Fitting a nanobody to 5-formyltetrahydrofolate cyclo-ligase

This site on 5-formyltetrahydrofolate cyclo-ligase from Carnobacteriaceae mixes oily side chains with charges and exposed backbone. A binder must cover the oily parts without stranding polar groups that give up their water. Everything said here about binding comes from computed structures, not measurements.

Target sequence: MTKKEVRRHVLSKLCAISKERRYCVEQFFSEQLQCLPQWKEAQTVGITLSMFPEWETRGIIQLAIEQGKRIALPKVLTKEKMIFVYYALEDSVKKSVFGVEEPLGDDEVEHIDLLIVPGVAFNDKGYRLGFGGGYYDRYLASFKGNTVSFVSKEQCVDFPIEKHDIPVQQLIIENVGEYRV

Starting nanobody: QVQLQESGGGLVQAGGSLRLSCAASGNTGILFLMGWYRQAPGKERELVASIRYDGSANYADSVKGRFTISRDNAKNTVYLQMNSLKPEDTAVYYCAASERYSELILPYYESGFDYWGQGTQVTVSS

Modelled complex:
Amino acid sequence: MTKKEVRRHVLSKLCAISKERRYCVEQFFSEQLQCLPQWKEAQTVGITLSMFPEWETRGIIQLAIEQGKRIALPKVLTKEKMIFVYYALEDSVKKSVFGVEEPLGDDEVEHIDLLIVPGVAFNDKGYRLGFGGGYYDRYLASFKGNTVSFVSKEQCVDFPIEKHDIPVQQLIIENVGEYRV
Amino acid sequence: QVQLQESGGGLVQAGGSLRLSCAASGNTGILFLMGWYRQAPGKERELVASIRYDGSANYADSVKGRFTISRDNAKNTVYLQMNSLKPEDTAVYYCAASERYSELILPYYESGFDYWGQGTQVTVSS
């Protein structure tokens, strides 16, 4: 399967997940994340404001803030460049007419301890298939902090790997009775 | 290829209502974003409303509270319920859709839509 075919296939599966299963999977991801030393020790966490069918991140963002952590949100500057900016609650994002939430601030983060990396599909070696824009692939090339991704069973799929792709350091895999790195 | 077919346009008196429909056909992936644009004579095309696959809707300020966008994902169909119509709502209304999941709305892209319908006329008499 091509990368495009894999994206269509996995996104279709993610859209078909019941509300009950999504809730359970999201609770599992939150619980497992909180057990990681990378989470417990992190002072600044990079994460997206998720859009369906991504796993919901707003609960994790609120939890991080309640624990005294700072949140960094991605902000696209050019076709090829993405930075992370600090999140302050209420006034720090705006919603476009297309429903995309974008951070308003210009306060670029200098250091992220833990980056929660989104993806469509993941293989068993931690390589991810992204959304096709290459932003995280370019960002990860020089990123020095810890990386983690949430992976449901629907997202475990083989796909072509490029020579310069960067694997995520740790996967939180939803699989009853098993967990892998 | 994907084709978008609008219906439901027409002539209506001010204060009246119309319901537009747009059905997508052809070989699609999931249409994560669907929406309505309008273009009045001598004016630029403007976004009226958009709706994501999960039902999240967004509206232009000029139509908030009067128009409601909805979609039926099983039918690949988007609807625009237009109430309390005003003469300034007179325009050709265009359906639009996109398969793009992420990066649909980048600062450097003016349109997030891959597919466009041919338009349906809405005329609101005073």

Numbering runs sequentially along each chain, not by an antibody scheme. Substitutions are always in the binder, and each variant is compared with the parent, the best design so far.

Problem: Are Y53P in CDR2 and I105T in CDR3 bad news for binding?

Solution: Yes, predicted binding is far worse. Binder Y53 lies against target C15 and F52, while binder I105 grazes target E102. The variant has no reliable pose, so contacts cannot explain the loss.

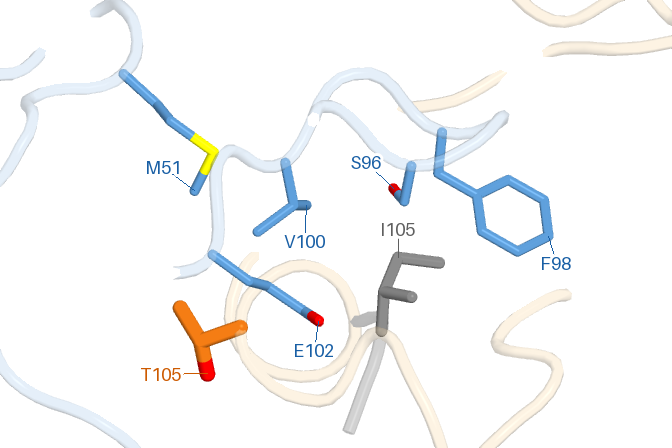
I105T near target F98, V100 and E102, overlaid on the parent's pose, with the old side chain gray, the new orange and the target blue. These views use one predicted model apiece and draw its polar contacts as dashes; a bond that most other predictions lack is treated as absent in the text.

Problem: Could Y101L and Y109G, both in CDR3, cost the binder some grip?

Solution: No, the predicted grip tightens. Binder Y101 hydrogen-bonds to the backbone of target M51 and contacts target F52, P53, E54 and F131; leucine keeps only P53 and F131. Glycine gives up a faint touch on target K79. Fewer contacts hardly explain a gain, though a smaller residue may let the loop settle. This variant becomes the parent.

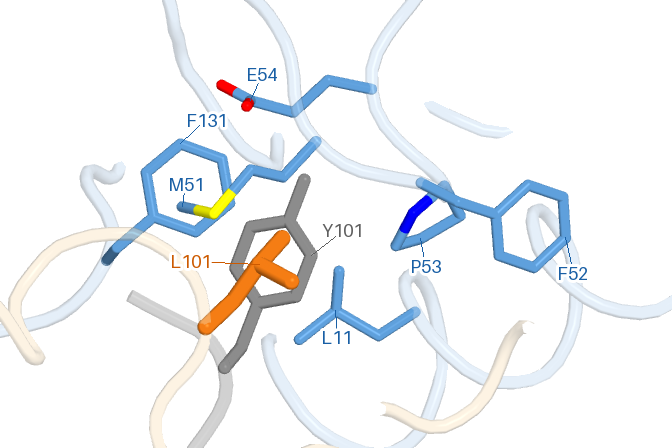
Y101L among target M51, F52, P53, E54 and F131.

Problem: Do R100N and E103S in CDR3 leave binding unchanged?

Solution: Yes, predicted binding is about the same. Binder N100 brushes target F131, where arginine had no lasting contact. Position 103 trades target F131 for M51 and V100, and binder L104 reaches target Y135. The changes may offset one another, and the parent stays.

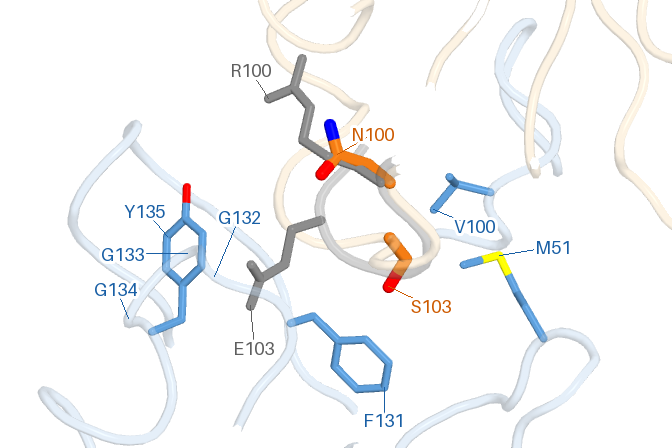
E103S and R100N near target M51, V100 and F131.

Problem: What is the net effect of E103V with L104I?

Solution: A predicted net loss. In CDR3, valine gives up glutamate's packing on target F131 and only skims target F98 and V100. Isoleucine reaches target V76 and Y135, where leucine merely grazed V100. Both new side chains branch beside the backbone, which may constrain the loop.

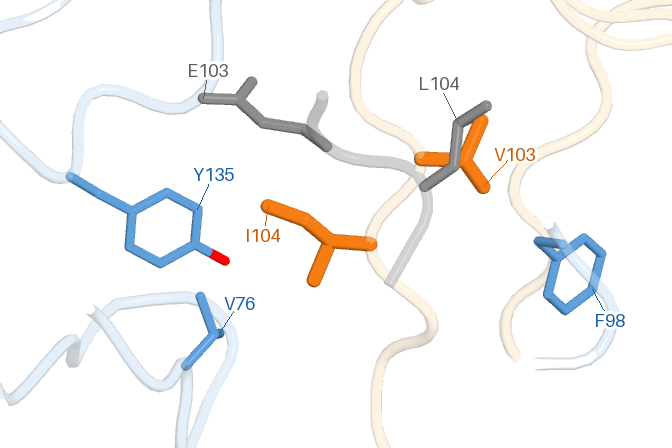
E103V and L104I near target V76, F98 and Y135, with the parent overlaid on the new pose.

Problem: Does the variant with R100N, S102L and E103R gain or lose affinity?

Solution: Neither; predicted affinity hardly moves. Binder N100 hydrogen-bonds to the backbone of target F131, and binder R103 meets target T48 and M51 and forms a salt bridge with E54. Positions 102 and 103 both stop packing on target F131, which may cancel those additions.

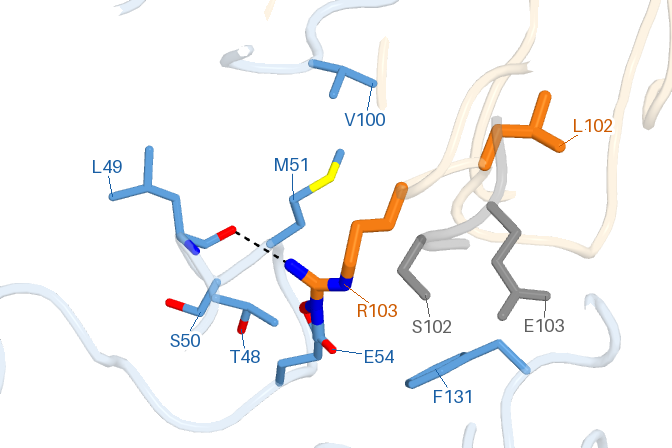
E103R and S102L near target T48, M51, E54, V100 and F131.

Problem: What's the likely effect of I30M in CDR1 with F113M in CDR3?

Solution: Likely a loss in modelled binding. Position 30 still meets target S12 and C15, and position 113 still meets target F98. The contacts do not explain this, though flexible methionines may cost more to hold still.

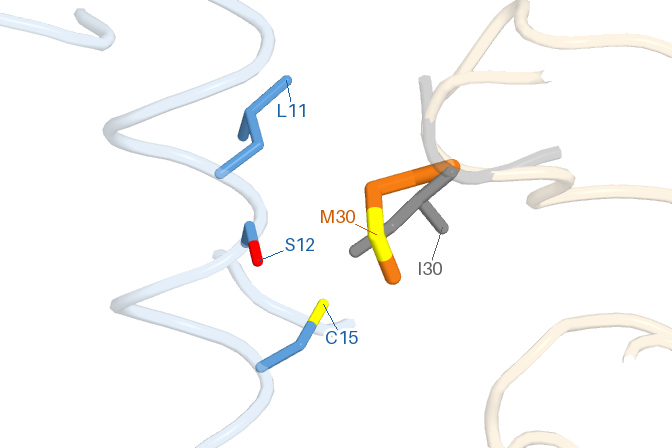
I30M beside target L11, S12 and C15.

Problem: Are L106P and P107A in CDR3 bad news for binding?

Solution: No, the prediction is neither good nor bad. Binder P106 settles on target F98 and V100, where leucine only grazed F98. Alanine drops proline's light contact with target V76 and L77, and framework L47 leaves target F98, so the trade seems even.

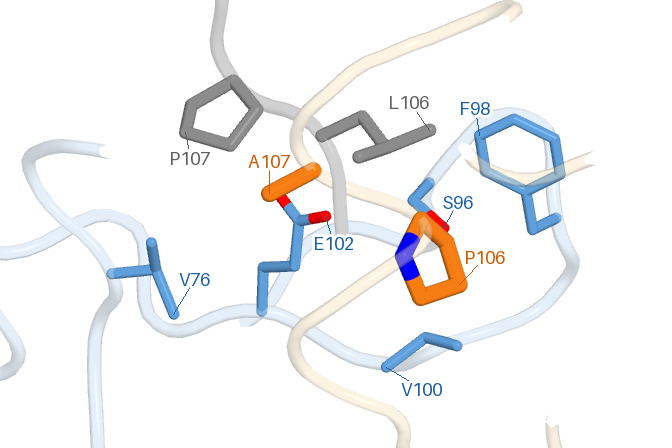
L106P and P107A near target V76, F98 and V100, with the parent overlaid on the new pose.

Problem: Could L101P, E103S and L106P loosen the binder's grip?

Solution: No, the modelled grip tightens. Binder P101 adds target L11 to P53 and F131, serine moves position 103 from target F131 to M51, and binder P106 meets target K79. Binder L104 also gains target Y135. Prolines may help preshape CDR3, but no substitution is tested alone. All three pass into the new parent.

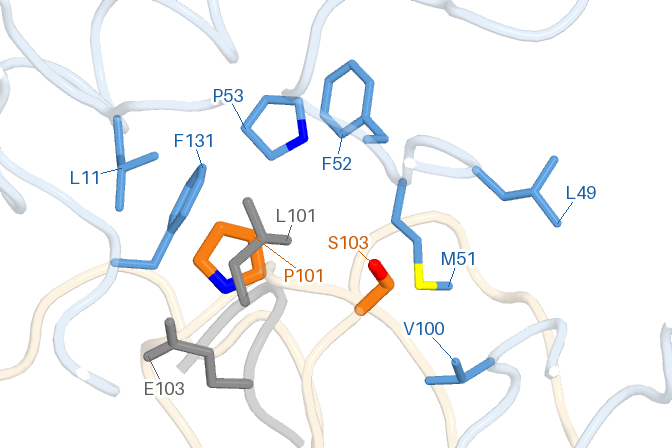
L101P and E103S near target L11, M51, P53 and F131.

Problem: Do F32Q, P106G and Y108N leave binding unchanged?

Solution: No, predicted binding falls sharply. In CDR1, binder F32 covers target L11, C15 and P53, a largely nonpolar patch that polar glutamine only skims. Glycine loses target K79 and may slacken CDR3, while position 108 stays marginal near target F98.

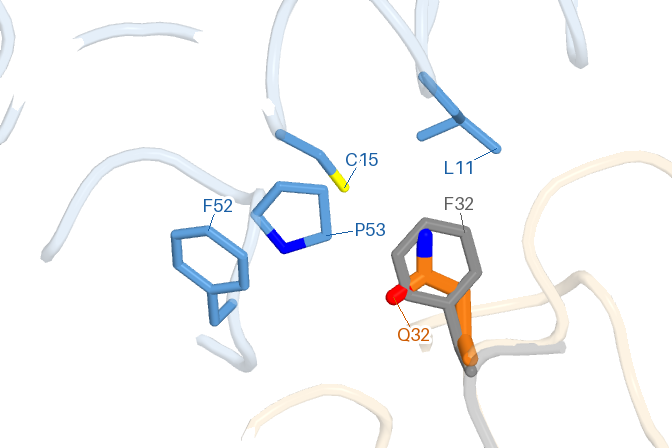
F32Q beside target L11, C15, F52 and P53.

Problem: What is the net effect of R52K in CDR2 with L104A in CDR3?

Solution: A net loss in computed binding. Lysine keeps target M51 but shifts arginine's backbone hydrogen bond from target F98 to G99, and lies near the like charge of target K95. Binder L104 nestles among target P74, V76, M82, Y135 and Y136, whereas alanine meets only F131. Both repulsion and the vacated pocket may contribute.

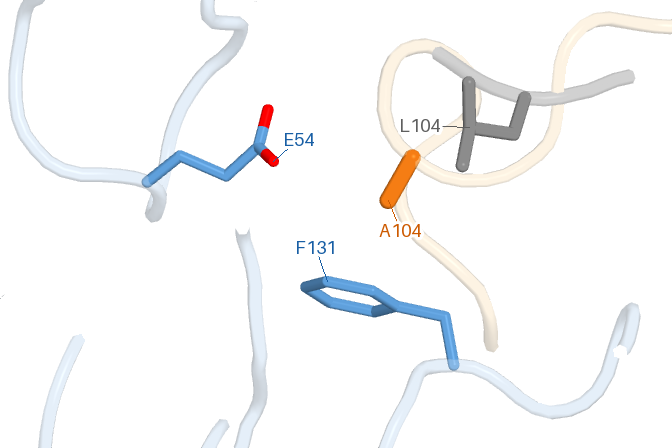
L104A near target E54 and F131, with the parent overlaid on the new pose.

Problem: Does the F32Y and S103V variant gain or lose affinity?

Solution: It loses predicted affinity. Tyrosine keeps target L11, C15 and P53, but brings a hydroxyl that may suit them poorly. Valine moves position 103 from target M51 to charged E54, an awkward neighbour for an oily group.

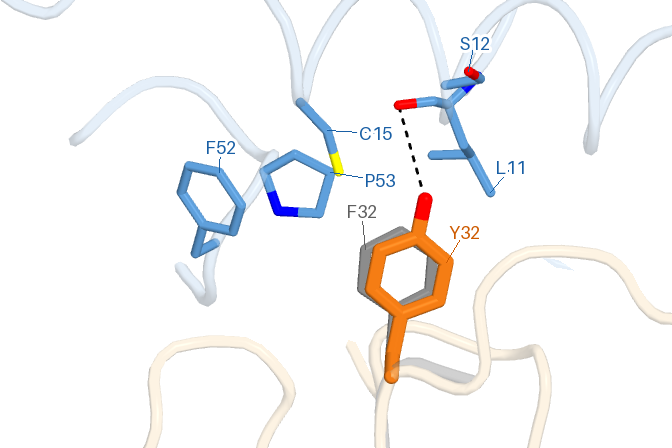
F32Y beside target L11, C15 and P53.

Problem: What's the likely effect of R52I, P101I and S102M?

Solution: The predicted effect is a loss in binding. Binder I52 only brushes target M51 and cannot make arginine's hydrogen bond to target F98. Binder I101 keeps target F131 but exchanges L11 and P53 for E54, and binder M102 leaves target F131 for M51 and V100. The added nonpolar bulk seems not to repay these losses.

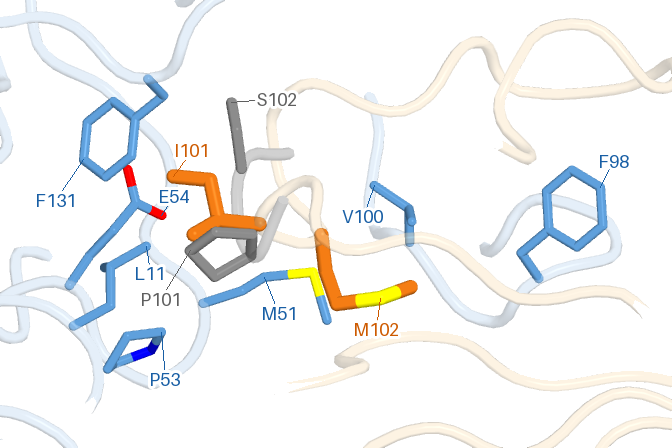
P101I and S102M near target L11, M51, P53, E54 and F131.

Problem: Are F113Y and Y115W in CDR3 bad news for binding?

Solution: Yes, predicted binding weakens. Binder Y113 still rests on target F98, but framework L47 no longer does, suggesting a disturbed fit around that ring. Tryptophan also loses tyrosine's faint contact with target K4 and R8.

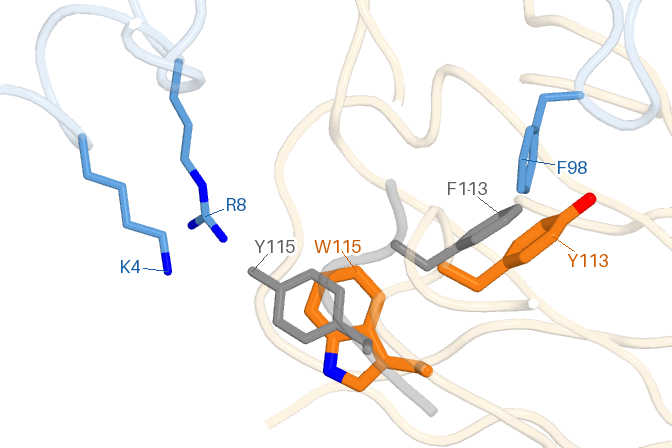
F113Y and Y115W near target K4, R8 and F98.

Problem: Could G29D in CDR1 and S56R in CDR2 cost the binder some grip?

Solution: Yes, the predicted grip loosens greatly. Glycine only grazes target R8; aspartate forms a salt bridge with it, but binder E99 loses its own and binder N27 loses a backbone hydrogen bond there. Position 56, formerly just touching target K95, now puts a positive charge near target R58. Displaced partners and repulsion plausibly outweigh the new pairing.

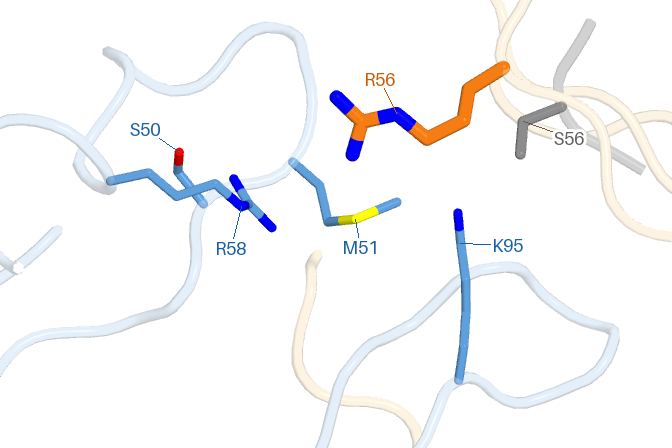
S56R near target M51, R58 and K95.

Problem: Do T28I in CDR1 and R100N in CDR3 leave binding unchanged?

Solution: No, predicted binding goes up. Binder N100 hydrogen-bonds to the backbone of target F131, which arginine only brushed, while position 28 grazes target R8 before and after. The bond may help, but earlier R100N variants brought no gain, so the credit stays with the pair. Both carry into the new parent.

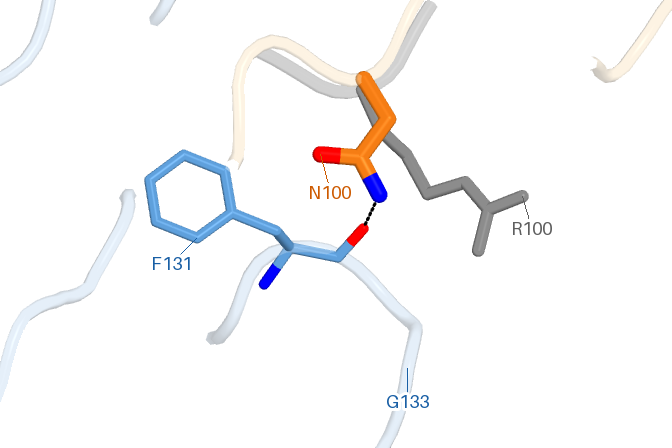
R100N beside target F131 and G133.

Problem: What is the net effect of P101L with F113Y?

Solution: A large predicted loss. Leucine keeps target P53 and F131 but misses proline's contact with L11. Tyrosine stays on target F98, yet binder L47 again leaves that ring, and binder N58 leaves target V97 and G99. The disruption seems to spread beyond the substituted positions.

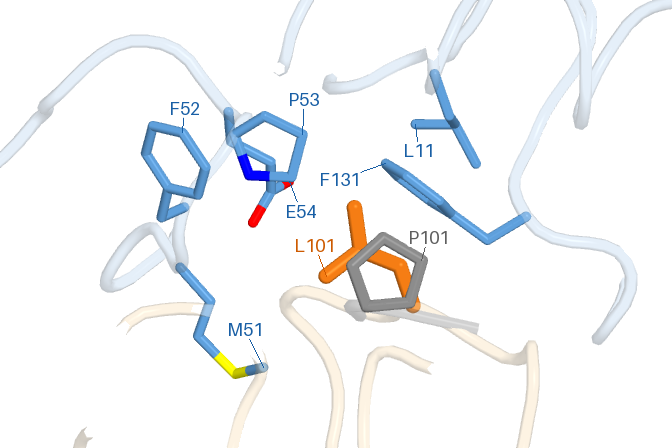
P101L near target L11, P53 and F131.

Problem: Does the F32I and Y53K variant gain or lose affinity?

Solution: It loses much predicted affinity. Isoleucine retains target L11, C15 and P53, and lysine packs on target C15, which tyrosine only skimmed. However, binder P101 loses target L11, and the backbone hydrogen bond of binder R52 moves from target F98 to F52. The aromatic rings may help position their neighbours.

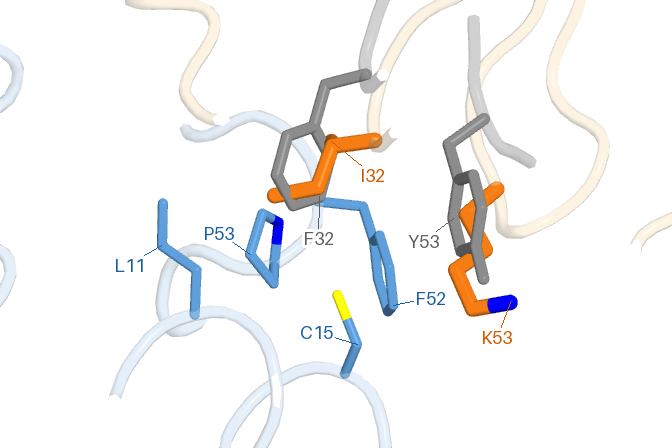
F32I and Y53K beside target L11, C15, F52 and P53.

The best design carries T28I, R100N, Y101P, E103S, L106P and Y109G. It has a confidently modelled interface and is predicted to bind far better than the start.

Final sequence: QVQLQESGGGLVQAGGSLRLSCAASGNIGILFLMGWYRQAPGKERELVASIRYDGSANYADSVKGRFTISRDNAKNTVYLQMNSLKPEDTAVYYCAASENPSSLIPPYGESGFDYWGQGTQVTVSS

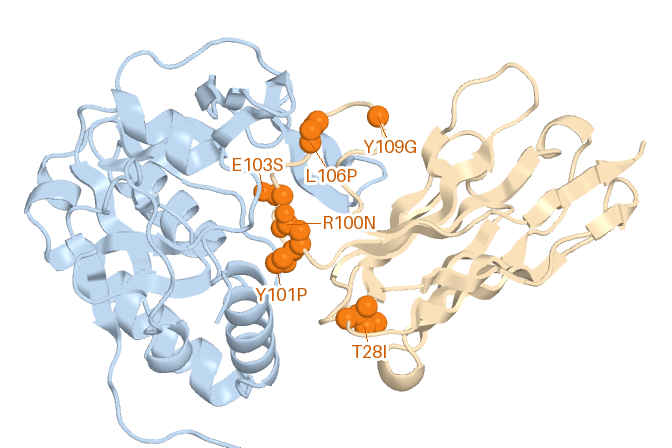
The final complex, with the target pale blue, the binder pale orange and side chains differing from the start as orange spheres.

The predictions favor closely fitted nonpolar groups, though substitutions always come in combination and each preference is an inference. Binder F32 and P101 cover the patch around target L11 and P53, with binder I30 on target S12 and C15. Binder L104 fills the pocket by target V76 and Y135, binder P106 lies along target V76, T78 and K79, and binder L47, I105 and F113 surround target F98.

The favored polar groups have specific partners. Binder S50, R52 and N100 hydrogen-bond to the backbone of target V97, F98 and F131 respectively, while binder N27 and E99 hold target R8. Small serines suit binder positions 102 and 103.

The predictions argue against replacing binder F32, R52, Y53, L104 or F113, even with similar residues, and against valine at 103. They also discourage adding an acid that competes for target R8 or a positive charge beside target R58.